# Substitution trials on a minibinder against a MarR family regulator

The target was a MarR family winged helix-turn-helix transcriptional regulator from Bacteroidota.

Target sequence: MDPLDLTHTQFVLLCALAWLSRESDRVTQVDIANQGNADRMMVSKVLRTLEEKKFITRHEHPTDTRAKTIKLTPDGEMVLQKAIICVETVDLDFFNKLGTDLTTFNSTMAALIEQNTKEI

Starting binder sequence: MREELIKVLRELGKEAEEALKKNGSPFSFIASTISKLLQLALILSGDDEEILKEIYNAAKPELARIRYWRSKQ

Modelled complex:
Amino acid sequence: MDPLDLTHTQFVLLCALAWLSRESDRVTQVDIANQGNADRMMVSKVLRTLEEKKFITRHEHPTDTRAKTIKLTPDGEMVLQKAIICVETVDLDFFNKLGTDLTTFNSTMAALIEQNTKEI
Amino acid sequence: MREELIKVLRELGKEAEEALKKNGSPFSFIASTISKLLQLALILSGDDEEILKEIYNAAKPELARIRYWRSKQ
């Protein structure tokens, strides 16, 4: 649930773009789809919506004229940051209801995972 | 689907635990907790494709979020 009217897919793709952009200035739609584990046709539609909202820009790829590079705008960075804070706040409120039991909850799950790890 | 999910969950667990070691914040601990919840769901899924799909759809935004958070640290 995003306070800025972002869908889950929009959120995932913005996160993917932000993360990939730390290592490359030539992030493509295919790169984003792969990072987000999303269908390429859906990614194309969502990126068009994000461009209409001015959260991303598309540019000609320097070496492949059929590809476009995608960049996060300052507004896109702002809305992503606000969305992440919102998610973290909701998560914190949810898990804090366990109070001191939260630590035990985590460690008990860790024990179960460890005893069943050959399935992971 | 199962192999892709295992890869995503392994990476999520790695990212969450590294964040917790570097920054012991409540948000890192919550990320660790969510990672464990998803790992348990996979273990209990019985390889039901609909359950695997649900776990995958939950894991993707979590991995994307923690990677973004760590890129800002």
């Amino acid at each position: 649930m995003d306070p800025l009217d972002l869908t889950h897919t929009q959120f995932v793709l913005l996160c993917a773009l932000a993360w990939l952009s730390r290592e490359s200035d030539r992030v493509t739609q295919v790169d984003i789809a792969n990072q987000g584990n999303a269908d390429r046709m859906m990614v194309s539609k969502v990126l068009r919506t994000l461009e209409e909202k001015k959260f991303i820009t598309r540019h000609e790829h320097p070496t492949d004229t059929r590809a476009k590079t995608i960049k996060l705008t300052p507004d896109g960075e702002m809305v992503l940051q606000k969305a992440i804070i919102c998610v973290e706040t909701v998560d914190l409120d949810f898990f804090n209801k366990l109070g001191t039991d939260l630590t035990t909850f985590n460690s008990t799950m860790a024990a179960l995972i460890e005893q069943n790890t050959k399935e992971i | 689907m199962r192999e892709e999910l295992i890869k995503v969950l392994r990476e999520l667990g790695k990212e969450a635990e590294e964040a917790l070691k570097k920054n012991g914040s409540p948000f890192s601990f919550i990320a660790s907790t969510i990672s464990k919840l998803l790992q348990l769901a996979l273990i209990l899924s019985g390889d039901d494709e609909e359950i695997l799909k649900e776990i995958y759809n939950a894991a993707k935004p979590e991995l994307a979020r923690i990677r973004y958070w760590r890129s800002k640290q």

All structures and changes in binding described here were computed, not measured.

## Trial 1: R67L

R67, on the binder's third helix, rested against target W19. The predicted affinity conferred by R67L exceeded that of the starting design, and the variant became the working design. Leucine kept the W19 contact, probably suiting the indole ring as a compact nonpolar partner. Nearby, binder W69 gained contacts with target I84 and E88, while binder R65 lost its salt bridge to target D91.

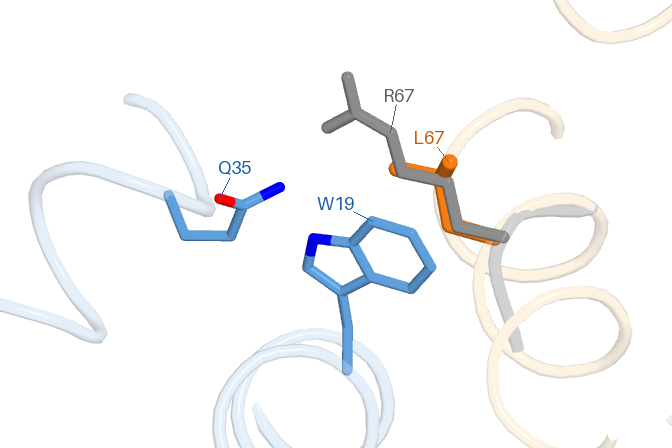
R67L beside target W19 and Q35, with the old side chain gray, the new one orange and target residues blue. Here and below, any dashes link polar atoms that lie close in one sampled model; only those that persist from model to model count as bonds in the text.

## Trial 2: F29L/K36E/Y56N

Binder F29 lay against target L102, T103 and N106; K36 met target N106, M109, A110 and I113; and Y56 hydrogen-bonded to the target's N37 backbone. Together, the substitutions weakened the modelled interaction and were dropped. E36 kept the lysine's contacts, but L29 lost T103 and N56 had no lasting partner. Shrinking the aromatic residues may have mattered, though the charge reversal could also have contributed.

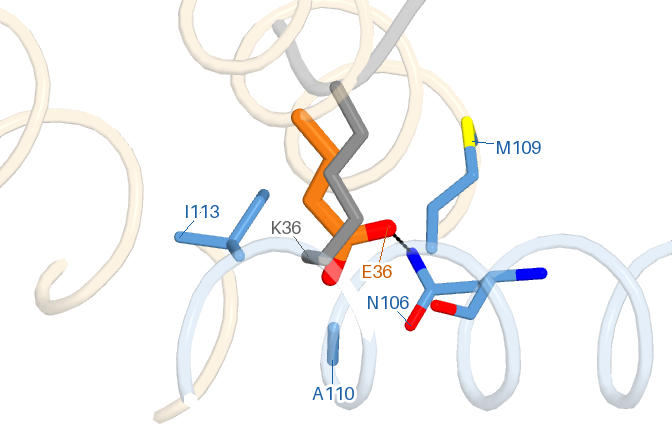
K36E among target N106, M109, A110 and I113.

## Trial 3: N57L/P61F

Binder N57 had no stable contact, while P61 touched target F11 and V12. This substitution set roughly matched the working design in predicted binding and was not kept. L57 made a backbone hydrogen bond to target H8, and F61 settled against target H8, F11 and V87 but left V12. The contacts did not explain why no gain followed.

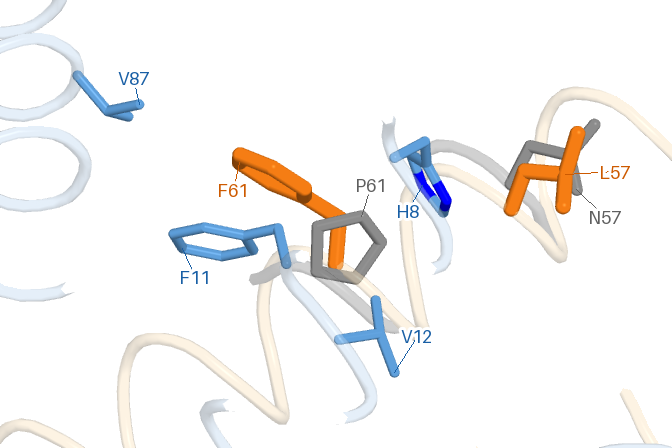
P61F and N57L near target H8, F11, V12 and V87.

## Trial 4: F29Y/Q39I/Y68V

Binder F29 touched target L102, T103 and N106, and Q39 touched target I113 and I120. Binder Y68 lay against target A18, L80 and I84, hydrogen-bonding to E77 and Q81. Per the model, binding moved sharply downward. Y29 only grazed its site, I39 lost I120, and V68 reached just target C15 and I84. Valine lacks tyrosine's reach and hydroxyl, a plausible cost, but all three sites had loosened.

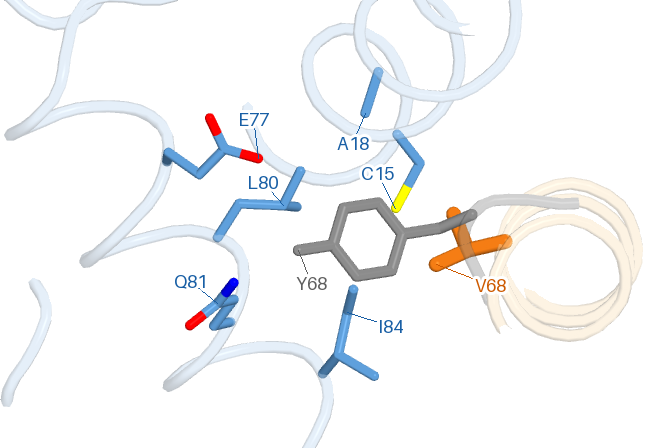
Y68V with target C15, A18, E77, L80, Q81 and I84.

## Trial 5: Y68E/R70A

Binder Y68 occupied the site lined by target A18, E77, L80, Q81 and I84, and R70 leaned on target W19. When Y68E/R70A was introduced, predicted binding was greatly weakened. The binder could no longer be placed reliably. A carboxylate would probably fit poorly among nonpolar residues and beside acidic E77, although R70A was not tested separately.

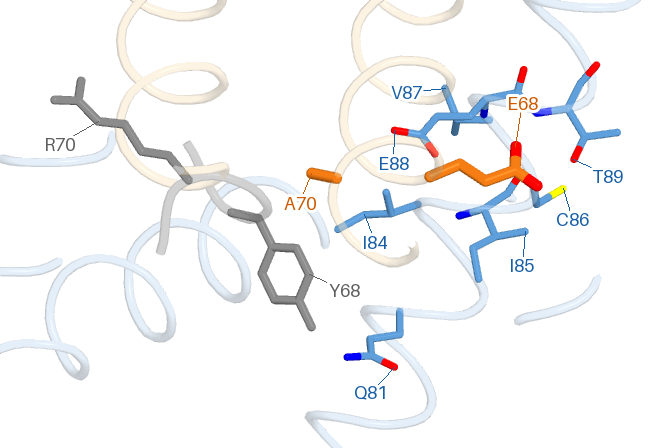
Y68E/R70A laid onto the earlier design's pose, with target Q81 and I84 through T89.

## Trial 6: F29K

The ring of binder F29, early in the second helix, covered target L102, T103 and N106. The computed affinity with F29K trailed that of the working design by a wide margin. No dependable bound arrangement emerged. This lone substitution showed the position's importance, likely because a flexible, charged lysine could not replace a broad nonpolar face against L102.

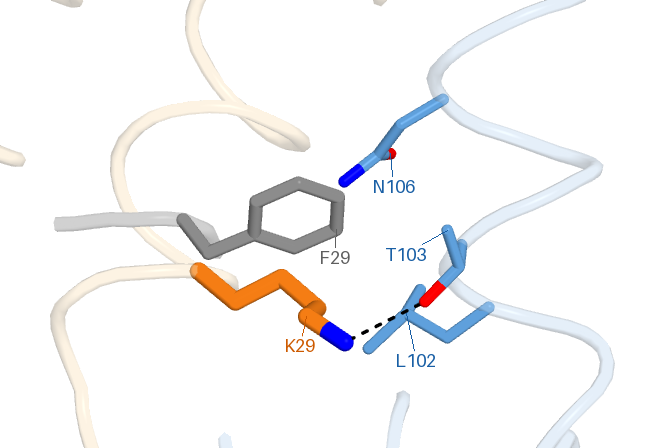
F29K beside target L102, T103 and N106.

## Trial 7: E15H/E54R/P61F

Binder E15 and E54 had no persistent partners on the target, and P61 sat against target F11 and V12. The combination strengthened the predicted interaction and became the working design. H15 reached target W19, F61 contacted target M1, H8, F11 and V87, and R54 stayed unengaged. Binder R65 lost its salt bridge to target E88. Added ring packing or the less negative charge may have helped. P61F could not take the credit alone, having brought no gain alongside N57L.

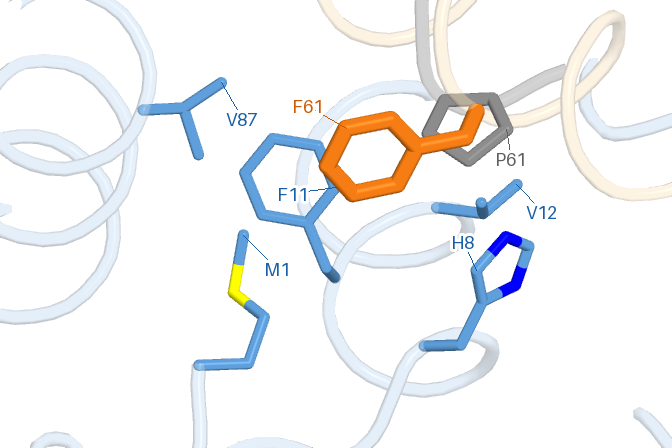
P61F among target M1, H8, F11, V12 and V87.

## Trial 8: K60R/F61E/R70M

Binder K60 brushed target V12, G36 and N37; F61 lay on target M1, H8, F11 and V87; and R70 skimmed target W19. In predicted binding, the set underperformed the working design. R60 hydrogen-bonded to the target backbone at Q35 and G36, M70 remained marginal, and E61 kept only H8, now with a hydrogen bond. The new polar contacts apparently did not repay the lost nonpolar packing.

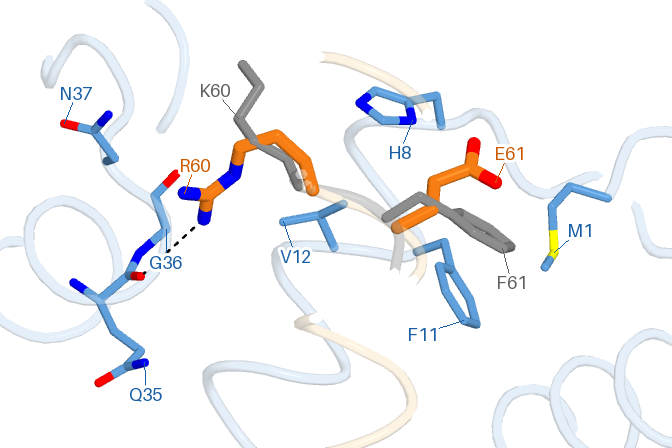
F61E and K60R with target M1, H8, F11, V12, Q35, G36 and N37.

## Trial 9: I6V

I6, on the binder's first helix, touched target E119. Modelled binding moved downward after I6V. Valine no longer held that contact, binder R2 lost its salt bridge to E119, and binder R10 came away from target I120. Isoleucine's extra carbon seemed to help seat the target's C-terminal tail against this helix.

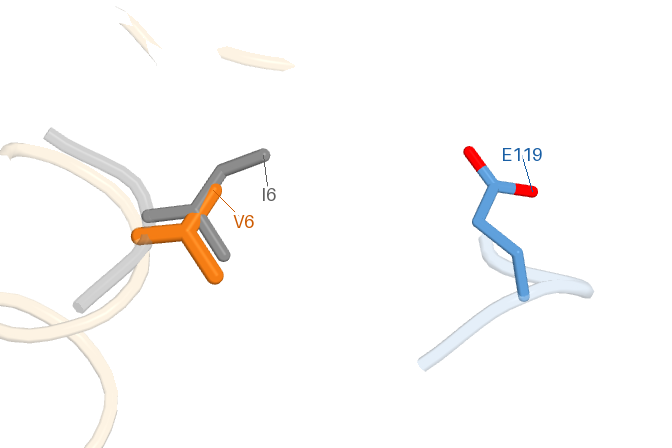
I6V next to target E119.

## Trial 10: R10G/F29Y

Binder R10 hydrogen-bonded to the backbone of target E119 and touched I120, while F29 covered target L102, T103 and N106. With R10G/F29Y in place, computed binding was weakened. G10 made no lasting contact, binder R2 and I6 also let go of E119, and Y29 retained only T103. Both a looser tail and a poorly accommodated hydroxyl at position 29 were plausible causes.

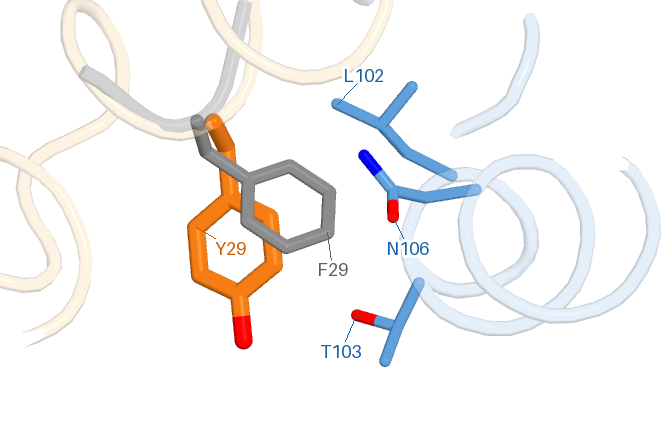
F29Y beside target L102, T103 and N106.

## Trial 11: I30H/Q39L/A64V

Binder I30 contacted target D91, L92 and F95; Q39 met target I113 and I120; and A64 sat against target V12 and C15. The variant's predicted affinity fell far short of the working design's. Its placement was too uncertain to assign contacts. A polar histidine against L92 and F95, or a branched valine crowding position 64, might have been responsible.

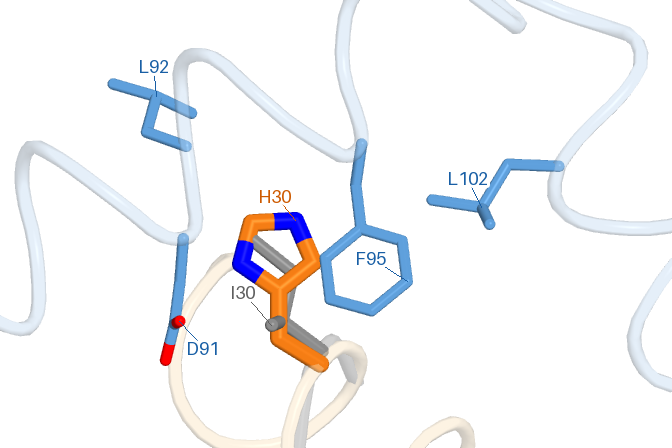
I30H with target D91, L92, F95 and L102.

## Trial 12: L37I/Y68N

Binder L37 pressed on target F95, F105 and M109. Binder Y68 touched target C15, A18, L80 and I84 and hydrogen-bonded to E77. The pair weakened the modelled interaction. I37 lost F105, and N68 kept only I84. Another smaller residue at 68 had accompanied a decline, suggesting that the site favored a large ring, although that position was never changed alone.

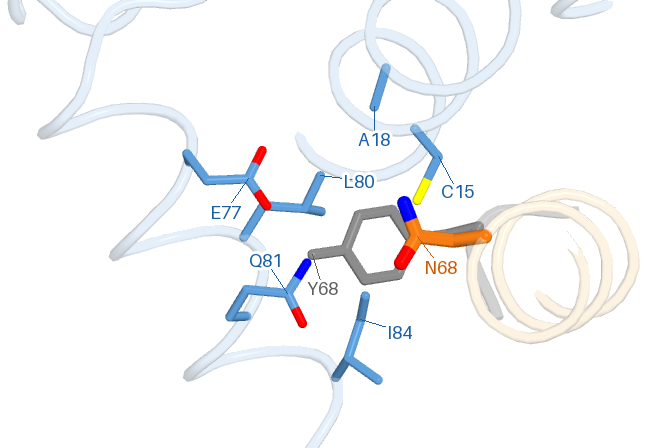
Y68N with target C15, A18, E77, L80, Q81 and I84.

## Trial 13: A64E

The methyl group of binder A64 was tucked against target V12 and C15. A64E underperformed the working design in predicted binding. Glutamate kept V12 but traded C15 for target A16, and binder V8 lost target N37. This close, largely nonpolar spot probably had little tolerance for a longer, charged side chain.

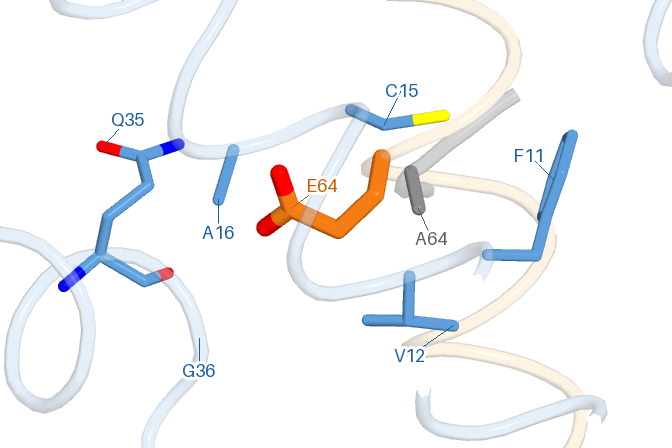
A64E among target F11, V12, C15, A16, Q35 and G36.

## Trial 14: L9F/K72N

Binder L9 lightly touched target I120, and K72 formed a salt bridge with target E77. Per the model, binding dropped steeply after L9F/K72N. Neither new residue held a contact, and binder R2, I6 and R10 lost their interactions with target E119. The cost may have combined the missing E77 salt bridge with disturbance of the tail by the bulkier F9.

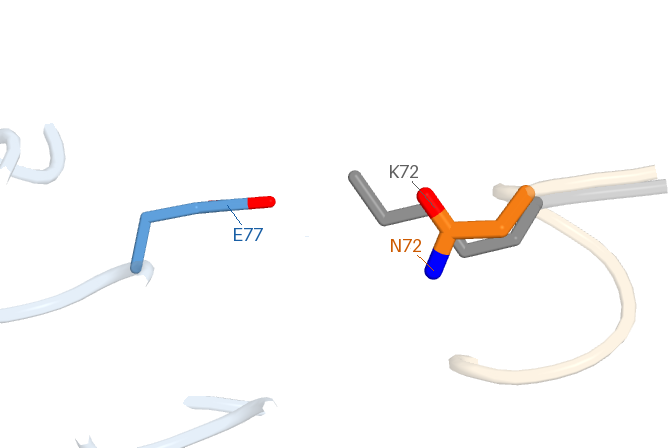
K72N next to target E77.

## Trial 15: L37M/I43M

Binder L37 met target F95, F105 and M109, and I43 met target I113, N116 and T117. When both became methionine, predicted binding was weakened. Each kept the same partners, so the local contacts did not explain the result. Binder R2, I6 and R10 again disengaged from target E119, suggesting an indirect effect on the tail.

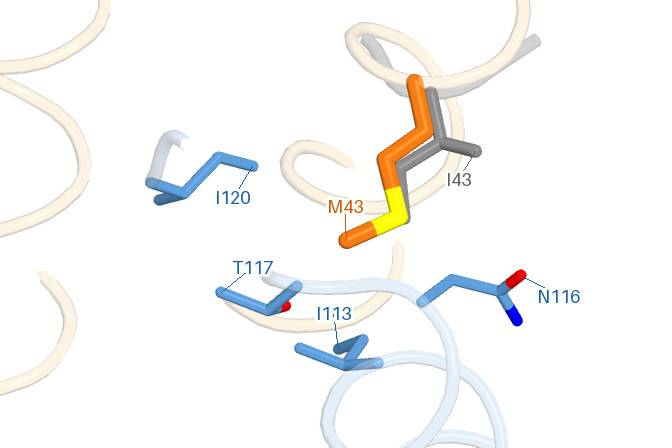
I43M with target I113, N116, T117 and I120.

## Trial 16: L37V

Binder L37, midway along the second helix, faced target F95, F105 and M109. The predicted affinity conferred by L37V about equalled that of the working design, which kept its leucine. Valine lost F95 but held F105 and M109. The position appeared to tolerate a smaller nonpolar residue, hinting that the accompanying substitutions mattered more in trials 12 and 15.

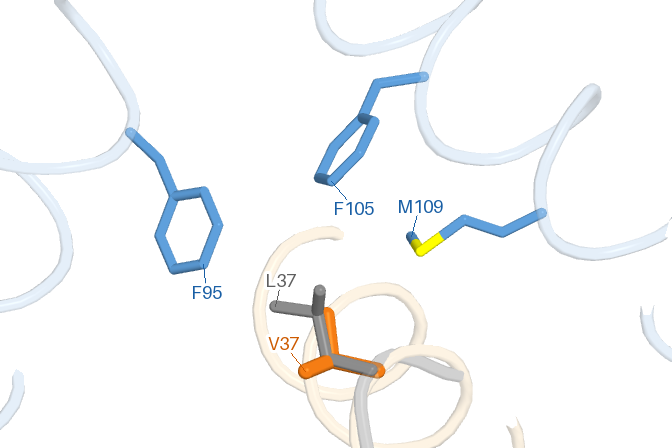
L37V facing target F95, F105 and M109.

## Trial 17: N57L/R65K

Binder N57 made a backbone hydrogen bond to target H8. Binder R65 lay along target F11, I84 and V87 and formed a salt bridge with D91. N57L/R65K strengthened the computed interaction and was carried forward. K65 preserved arginine's contacts, L57 added packing against H8, and binder A64 gained target F11. Closer packing may explain the gain, but neither substitution was isolated, and N57L had been part of a neutral pair in trial 3.

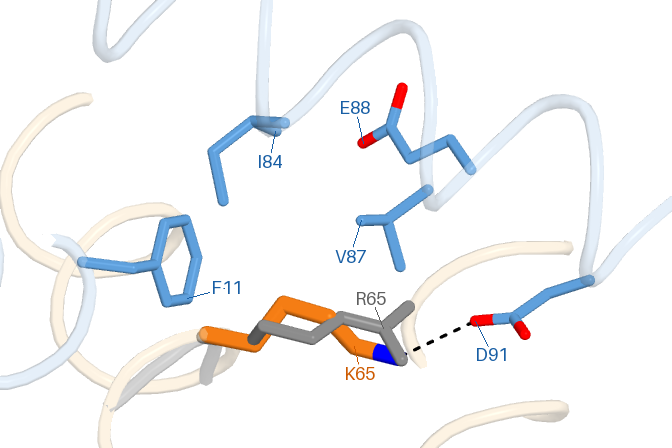
R65K with target F11, I84, V87, E88 and D91.

## Trial 18: V8N/A64Y

Binder V8 touched target N37, and A64 nestled against target F11, V12 and C15. This set fell far below the working design in predicted binding. N8 lost N37, while Y64 left F11 and V12, lying against target C15, A16 and Q35 and hydrogen-bonding to the Q35 backbone. Contacts with target E119 also disappeared. Tyrosine was probably too large for alanine's niche, though V8N may have contributed.

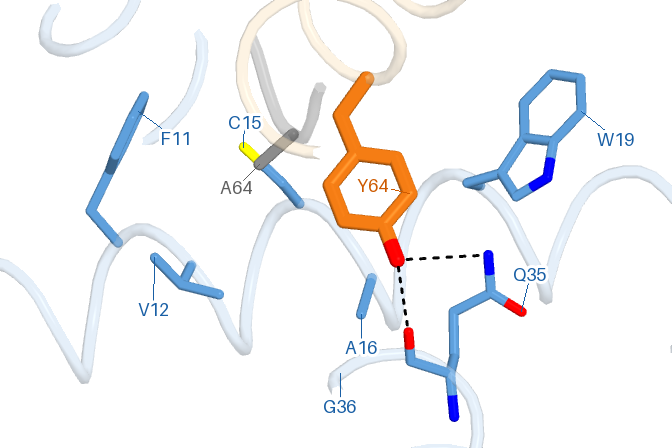
A64Y among target F11, V12, C15, A16, W19, Q35 and G36.

## Trial 19: V8A/L40I

Binder V8 rested on target N37, and L40 on target M109, L112 and I113. The expected affinity with V8A/L40I trailed that of the working design. A8 lost N37, I40 lost L112, and binder L57 came away from target H8. Shortening one side chain and moving the other's branch point likely loosened the fit.

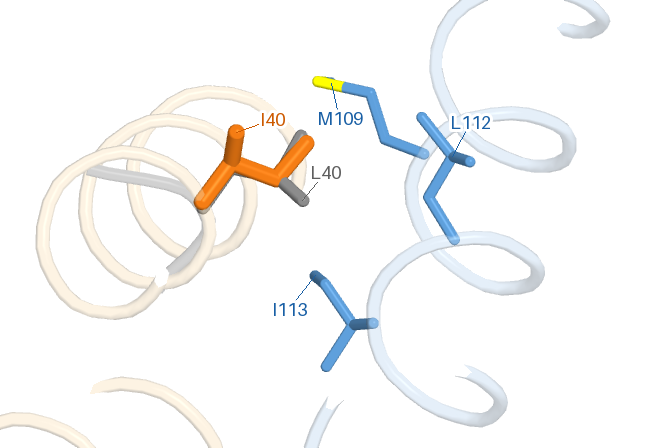
L40I beside target M109, L112 and I113.

## The final design and what the target favors

The best design came from trial 17 and carried E15H/E54R/N57L/P61F/R65K/R67L. Its predicted binding was far better than the starting design's, and its interface was modelled with confidence.

Final binder sequence: MREELIKVLRELGKHAEEALKKNGSPFSFIASTISKLLQLALILSGDDEEILKRIYLAAKFELAKILYWRSKQ

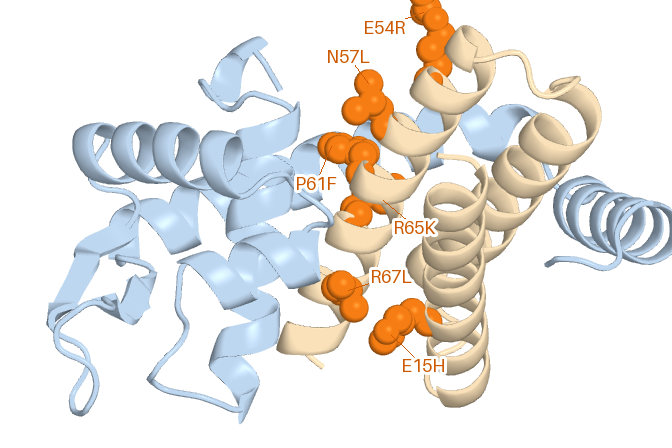
The final complex, with the target pale blue, the binder pale orange and side chains that differ from the start as orange spheres.

The predictions favored a largely nonpolar face on the binder's second helix. There F29, I30, L37, L40 and I43 covered the target from L92 to T117, while binder S32, T33 and K36 hydrogen-bonded to target N106. Phenylalanine was preferred at 29, whereas 37 accepted leucine or valine.

On the third helix, they favored a small alanine at 64, leucine at 67 against target W19, and tyrosine at 68, spanning nonpolar residues and reaching target E77. Binder K65 and K72 paired with target D91 and E77. Support for binder H15, R54, L57, F61 and K65 came only from combinations.

On the first helix, binder R2, I6 and R10 held the target's tail at E119 and I120, and losing those contacts repeatedly accompanied weaker predicted binding. The clearest things to avoid were lysine at 29, glutamate at 64 and shortening I6 to valine. Combined substitutions also argued against bulk at 64, smaller residues at 68, and polar replacements at 30 or 61.